Scientist: The target is FlgB, a rod protein of the flagellar basal body in Alphaproteobacteria, and the binder is an antibody Fv.

Target sequence: MDQLSSVLLIKALDGLSARAVVTANNIANASTPGYRPMRVSFEAELSQAAAGGPAAAASVMPRIETMADRGFGTDLRLDLELATASSTAARYTALVEVLSRQLQMQSLAARGSL

Starting design: VH: DVQLQESGPSLVKPSQTLSLTCSVTGDSISSGIWSWIRKFPGNRLEYMGYVFGNGNPYYNPSLKSRISITRDTSKNQYYLDLNSVTTEDTATYYCANFPLGYWGQGTLVTVSA VL: DIVLTQSPATLSVTPGNSVSLSCRASQSISILLHWYQQKSHESPRLLIKYAFFLQSGIPSRFRGRGRGTRFRLSINSVETEDFGMYFCQQANMMPATFGGGTKLEIK

Where does the antibody sit?

Colleague: VL lies against two helical stretches of the target, around Ile10 and Asp14 and around Leu99. VH covers the helix at Val21 and Asn25, plus strands carrying Met38 and Ile64. Numbering is sequential along each chain, and I prefix antibody residues with VH or VL. All structures and all verdicts on binding here are computed, not measured.

Scientist: Is the variant with VH I33P and N56D a stronger binder?

Colleague: No, it's predicted to be far weaker. VH Asp56 keeps the asparagine's hydrogen bond to Asn25 and contact with Tyr35. But VH Pro33 nearly loses Ile64, and the backbone hydrogen bond between VH Ser31 and Ile64 disappears. Proline may distort that loop, though either mutation could contribute.

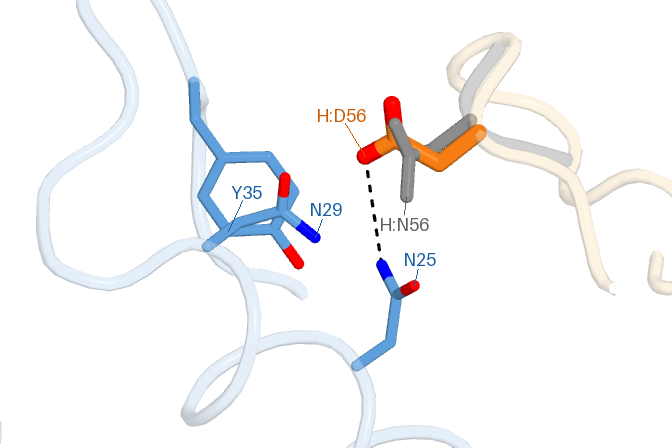
VH N56D near Asn25, Asn29 and Tyr35, with the old side chain gray, the new one orange and target residues blue. Only one of the repeated predictions is pictured each time, with dashes for its possible hydrogen bonds; only those that persist from model to model count as bonds in the text.

Scientist: Will VH N56P with N97Y let the binder engage the target more strongly?

Colleague: No, about as strongly in the model. VH Pro56 gives up the Asn25 hydrogen bond but rests against Asn29 and Tyr35, while VH Tyr97 reaches Met61 better than asparagine does. VH Asn54 loses Arg36 and Met38. Gains and losses may cancel.

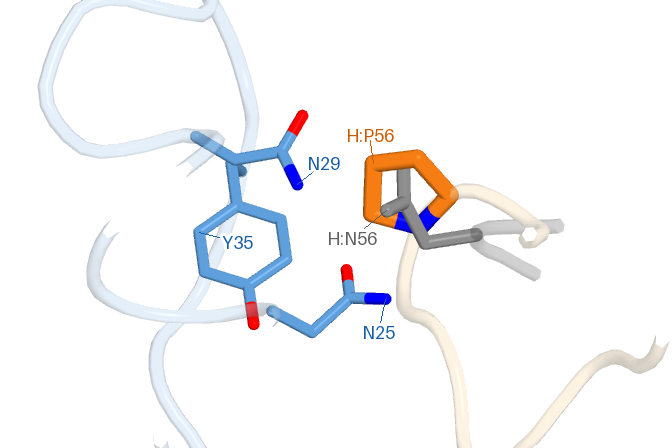
VH N56P with the target's Asn25, Asn29 and Tyr35.

Scientist: Do VL I31L and F53L improve complementarity at the interface?

Colleague: Yes, predicted binding improves, and this becomes the working design. VL Leu31 keeps Leu99 and trades Val96 for Ser100. VL Leu53 keeps Ile10 and Leu99 and trades Ser6 for Met1. A flexible leucine may fit between these helices better than a flat ring, but the two mutations share the credit.

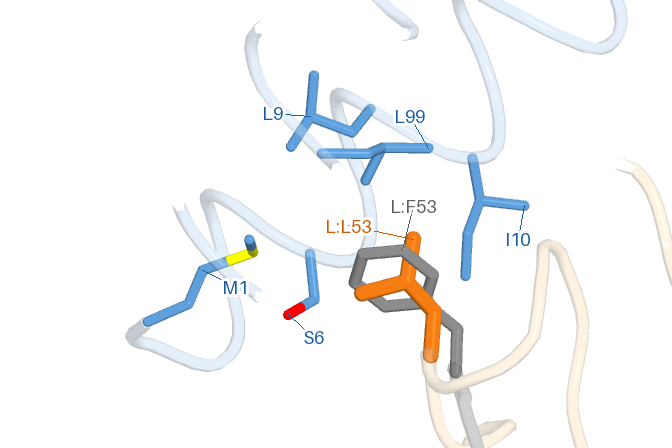
VL F53L among Met1, Ser6, Leu9, Ile10 and Leu99.

Scientist: What would you expect from VH F52N and N54A with VL L53F?

Colleague: Expect much weaker binding. VH Phe52 covers Val21, Val22, Asn25 and Met38, whereas asparagine only grazes the target. VH Ala54 loses the hydrogen bond to the Arg36 backbone, and VL Phe53 resumes its old contacts. Uncovering that largely hydrophobic patch is a plausible main cost.

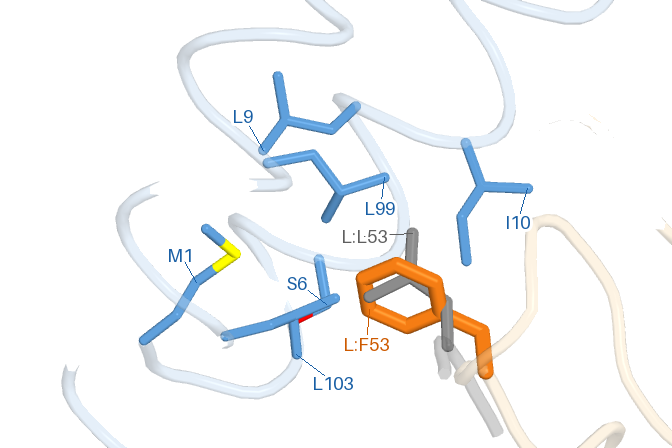
VL L53F beside Ser6, Ile10, Leu99 and neighboring target residues.

Scientist: Is the variant with VH N54D, VH G55E and VL F52A a stronger binder?

Colleague: Yes, it's predicted to be stronger, so all three carry forward. VH Asp54 forms a salt bridge with Arg36, replacing contacts with its backbone and Met38. VH Glu55 has no lasting contact. VL Ala52 keeps Leu103 but releases Leu99 and Gln102, while VL Leu53 gains Leu9. Charge pairing or repacking could each help.

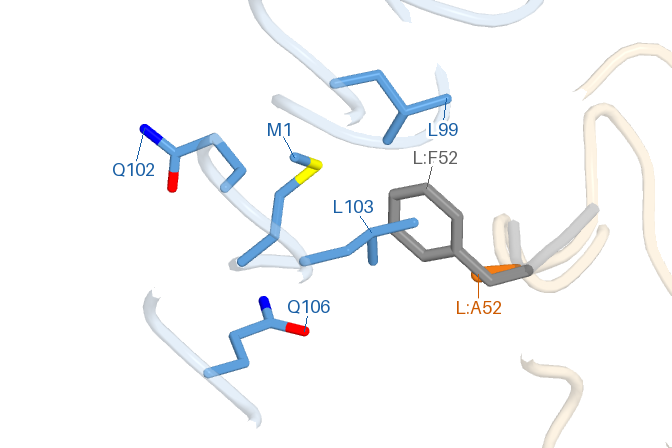
VL F52A near Leu99, Gln102 and Leu103.

Scientist: Will VH P99S and VL L54R make it engage more strongly?

Colleague: Yes, more strongly by prediction, giving a new working design. VH Ser99 has less contact with Asp14 than proline does, but neighboring VH Phe98 gains Ser17 and Ala18, perhaps because the loop is freer. VL Arg54 makes a backbone hydrogen bond to Ser6, where leucine only brushes Ile10.

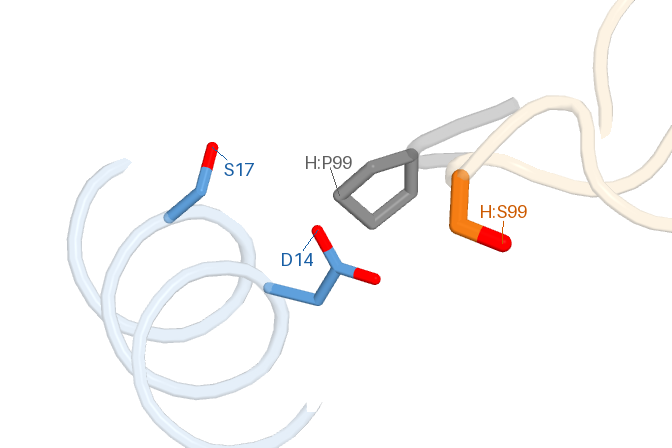
VH P99S beside the target's Asp14 and Ser17.

Scientist: Do VH D54E, VH S99D and VL Y50W improve the fit?

Colleague: No, predicted binding worsens sharply, with no reliable placement of the antibody. In the working design, VL Tyr50 lies against Ile10 and Leu13 and hydrogen-bonds to Asp14. Tryptophan lacks its hydroxyl, and VH Asp99 could repel Asp14, though both explanations are inferences. VH Asp54 by now only grazes Arg36, so there is little to lose there.

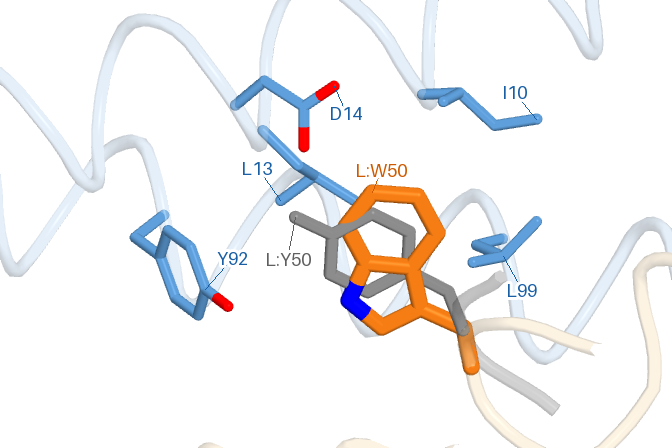
VL Y50W with Ile10, Leu13, Asp14, Tyr92 and Leu99.

Scientist: What would you expect from VL Y50E with Q55S?

Colleague: Expect far weaker binding, again without a trustworthy pose. VL Gln55 hardly reaches Ile10, so I suspect VL Glu50. It removes the ring from Ile10 and Leu13 and would put a negative charge beside Asp14.

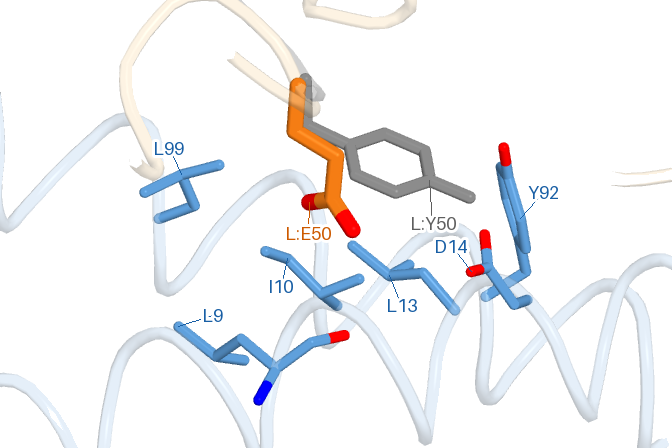
VL Y50E laid onto the working design's pose, near Ile10, Leu13 and Asp14.

Scientist: Is the variant with VH F98W and VL L53F a stronger binder?

Colleague: No, it's modelled as weaker. VH Trp98 keeps Ala18 and Val21 and adds a hydrogen bond to Ser17. VL Phe53 keeps Ile10 and Leu99 and gains Gln102, but loses leucine's contacts with Met1, Ser6 and Leu9. That fits a preference for leucine there, although tryptophan's bulk could also cost something.

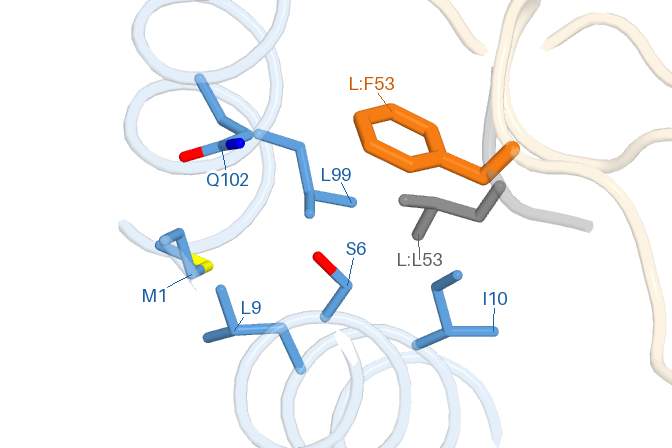
VL L53F among Met1, Ser6, Leu9, Ile10, Leu99 and Gln102.

Scientist: Will VH I33M and Y50K let it engage more strongly?

Colleague: No, less strongly, the model suggests. VH Met33 touches Ala18, Val21 and Ile64 just as isoleucine does. VH Lys50 largely abandons the tyrosine's contact with Val21, and VH Phe98 loses Ser17 and Ala18. A charged side chain probably suits this hydrophobic patch poorly, despite some new contacts elsewhere.

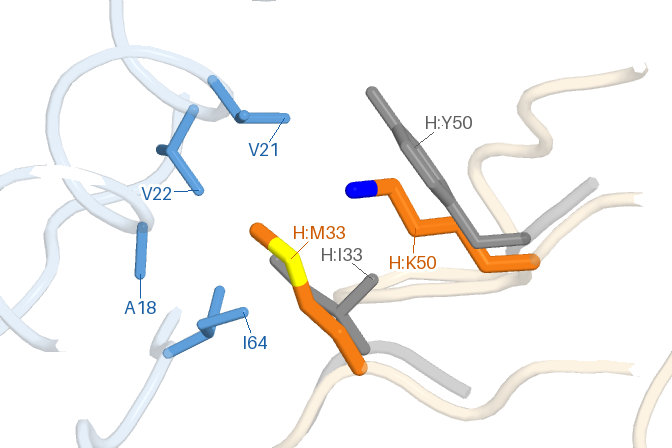
VH I33M and Y50K near Ala18, Val21, Val22 and Ile64.

Scientist: Do VL A52M and R54L improve complementarity?

Colleague: No, predicted binding is essentially unchanged. VL Met52 adds Leu99 and Gln102 to alanine's contact with Leu103, while VL Leu31 loses Leu103. VL Leu54 retains the backbone hydrogen bond to Ser6, so that bond doesn't seem to need arginine.

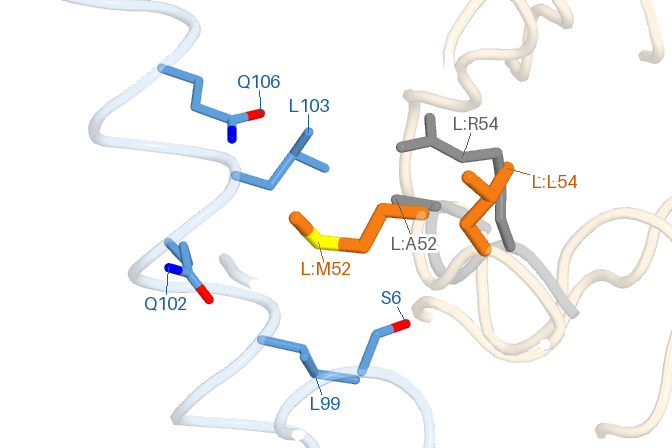
VL A52M and R54L with Ser6, Leu99, Gln102, Leu103 and Gln106.

Scientist: What would you expect from VH Y50V together with VL Y50S?

Colleague: Expect much weaker binding. VH Val50 no longer holds Val21. VL Ser50 loses Ile10 and the hydrogen bonds to Asp14, and only skims Leu13 and Leu99. Both replacements look too short to do a tyrosine's job, though their effects can't be separated.

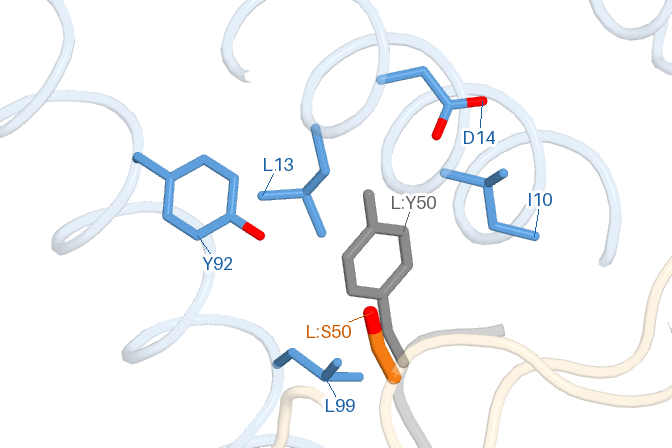
VL Y50S near Ile10, Leu13, Asp14, Tyr92 and Leu99.

Scientist: Is the variant with VH I33R, VH F98Y and VL K49Y a stronger binder?

Colleague: No, it's predicted to be far weaker, and no dependable pose emerges. VH Arg33 would bring charge to where isoleucine meets Ala18, Val21 and Ile64. VH Tyr98 adds a hydroxyl near the same patch, and VL Tyr49 cannot make lysine's salt bridge with Asp14. Any of these could matter.

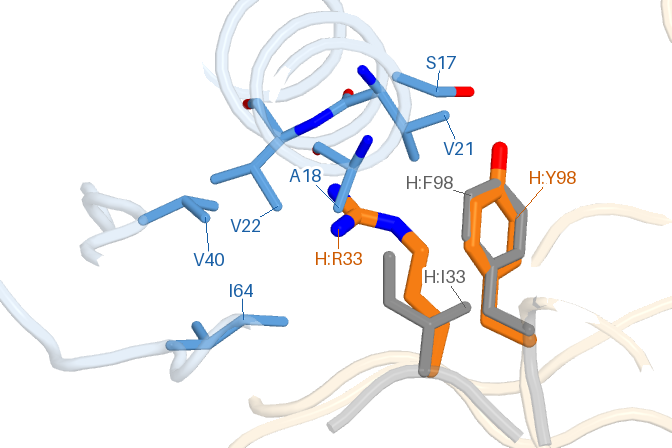
VH I33R and F98Y laid onto the working design's pose, near Ser17, Ala18, Val21 and Ile64.

Scientist: Will VH F52L and F98S make it engage more strongly?

Colleague: No, less strongly by prediction. VH Leu52 keeps Val22, Asn25, Met38 and Ile64 but loses Val21. VH Ser98 lets go of Ser17, Ala18 and Val21. Removing both rings from Val21 likely outweighs a new hydrogen bond from VH Asn56 to Asn29.

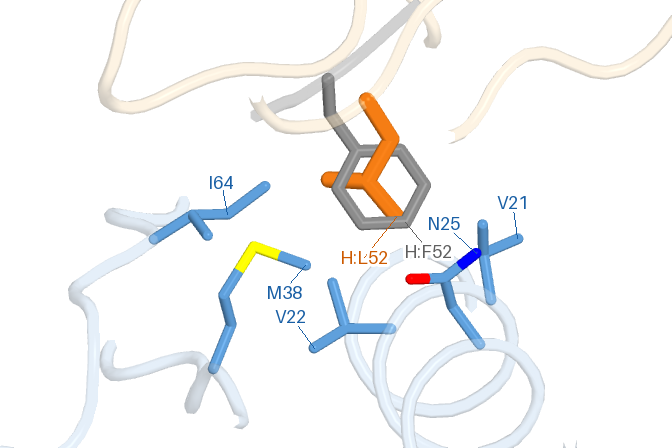
VH F52L with Val21, Val22, Asn25, Met38 and Ile64.

Scientist: Do VL L31I and Q55E improve the fit?

Colleague: No, computed binding stays about level. VL Ile31 keeps Val96 and Leu99 but drops Ser100 and Leu103. VL Glu55 remains marginal, and VL Arg67 gains a hydrogen bond to Gln104. This hints that the earlier paired gain owes more to VL Leu53 than to VL Leu31.

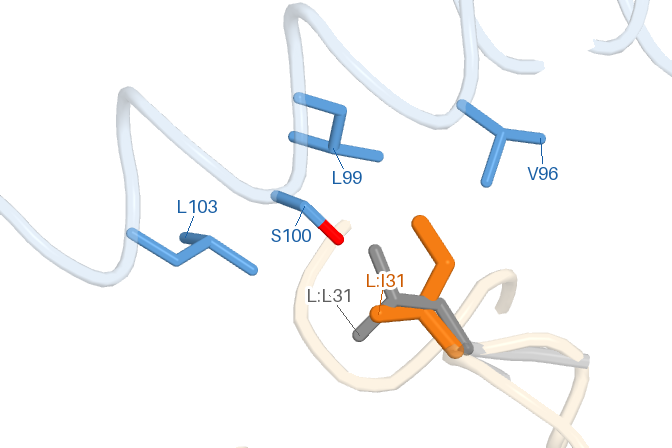
VL L31I beside Val96, Leu99, Ser100 and Leu103.

Scientist: What would you expect from VH G53D with VL Q55M?

Colleague: Expect roughly unchanged binding. VH Asp53 hydrogen-bonds to Asn25 and leans on Met38, which glycine scarcely reaches. VL Met55 makes firmer contact with Ile10 than glutamine does. The contacts don't explain why this brings no benefit.

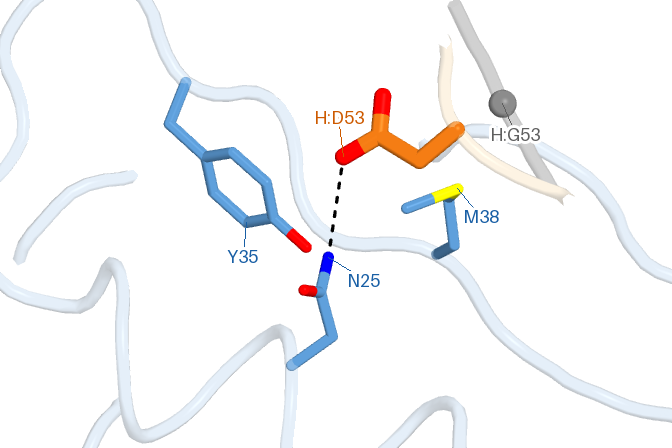
VH G53D near Asn25, Tyr35 and Met38.

Scientist: Is the variant with VH Y50W and VL S56T a stronger binder?

Colleague: No, it's predicted to bind about as well. VH Trp50 preserves the tyrosine's contact with Val21, suggesting either large ring serves. VL Thr56 settles against Ala58, where serine only brushes Gln3, Val7 and Ala58.

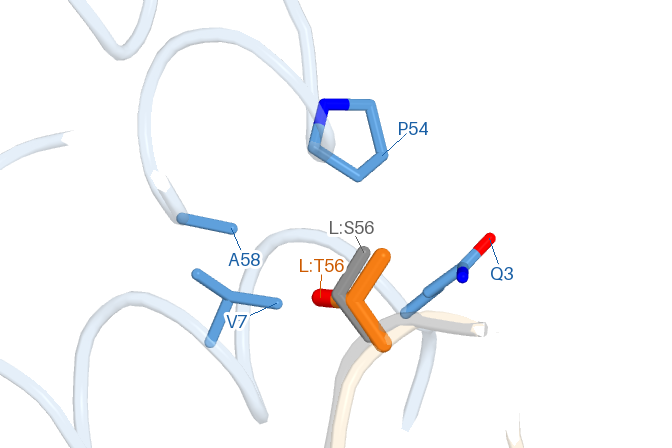
VL S56T with Gln3, Val7, Pro54 and Ala58.

Scientist: Which design comes out best overall?

Colleague: The working design, with VH N54D, G55E and P99S and VL I31L, F52A, F53L and L54R. It is predicted to bind far better than the start, with a confidently modelled interface.

Final design: VH: DVQLQESGPSLVKPSQTLSLTCSVTGDSISSGIWSWIRKFPGNRLEYMGYVFGDENPYYNPSLKSRISITRDTSKNQYYLDLNSVTTEDTATYYCANFSLGYWGQGTLVTVSA VL: DIVLTQSPATLSVTPGNSVSLSCRASQSISLLLHWYQQKSHESPRLLIKYAALRQSGIPSRFRGRGRGTRFRLSINSVETEDFGMYFCQQANMMPATFGGGTKLEIK

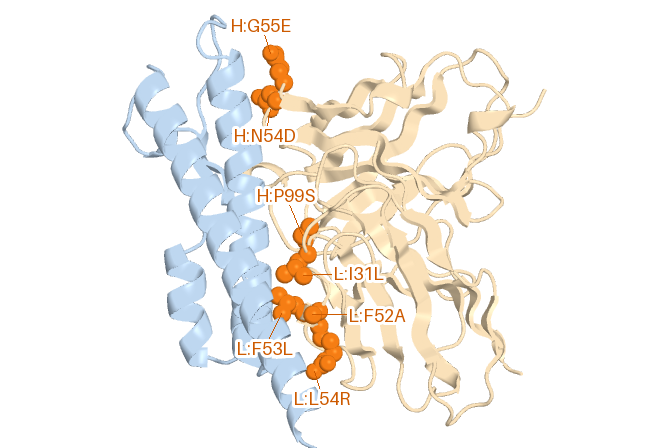
The whole final complex, with the target pale blue, the binder pale orange and side chains that differ from the start as orange spheres.

Scientist: So what does this target want from a binder?

Colleague: The predictions favor two anchoring regions, with the caution that every variant combines mutations. Around the target's Val21, they favor hydrophobic cover: phenylalanines at VH 52 and 98, tyrosine or tryptophan at VH 50, and isoleucine at VH 33. Alongside, VH Ser31 pairs with the Ile64 backbone and VH Asp27 with Arg63.

Around the target's Ile10 and Asp14, they favor VL Tyr50 for both its ring and its hydroxyl, VL Lys49 for the salt bridge, and leucine over phenylalanine at VL 53. Leucine or isoleucine at VL 31 covers Val96 and Leu99. VL 52, 54, 55 and 56 appear more tolerant.

They disfavor replacing VL Tyr50, placing acids near Asp14, putting proline at VH 33, and bringing charged or small side chains to the Val21 patch. Extra contacts at the edges bring little predicted gain, so preserving those two regions comes first.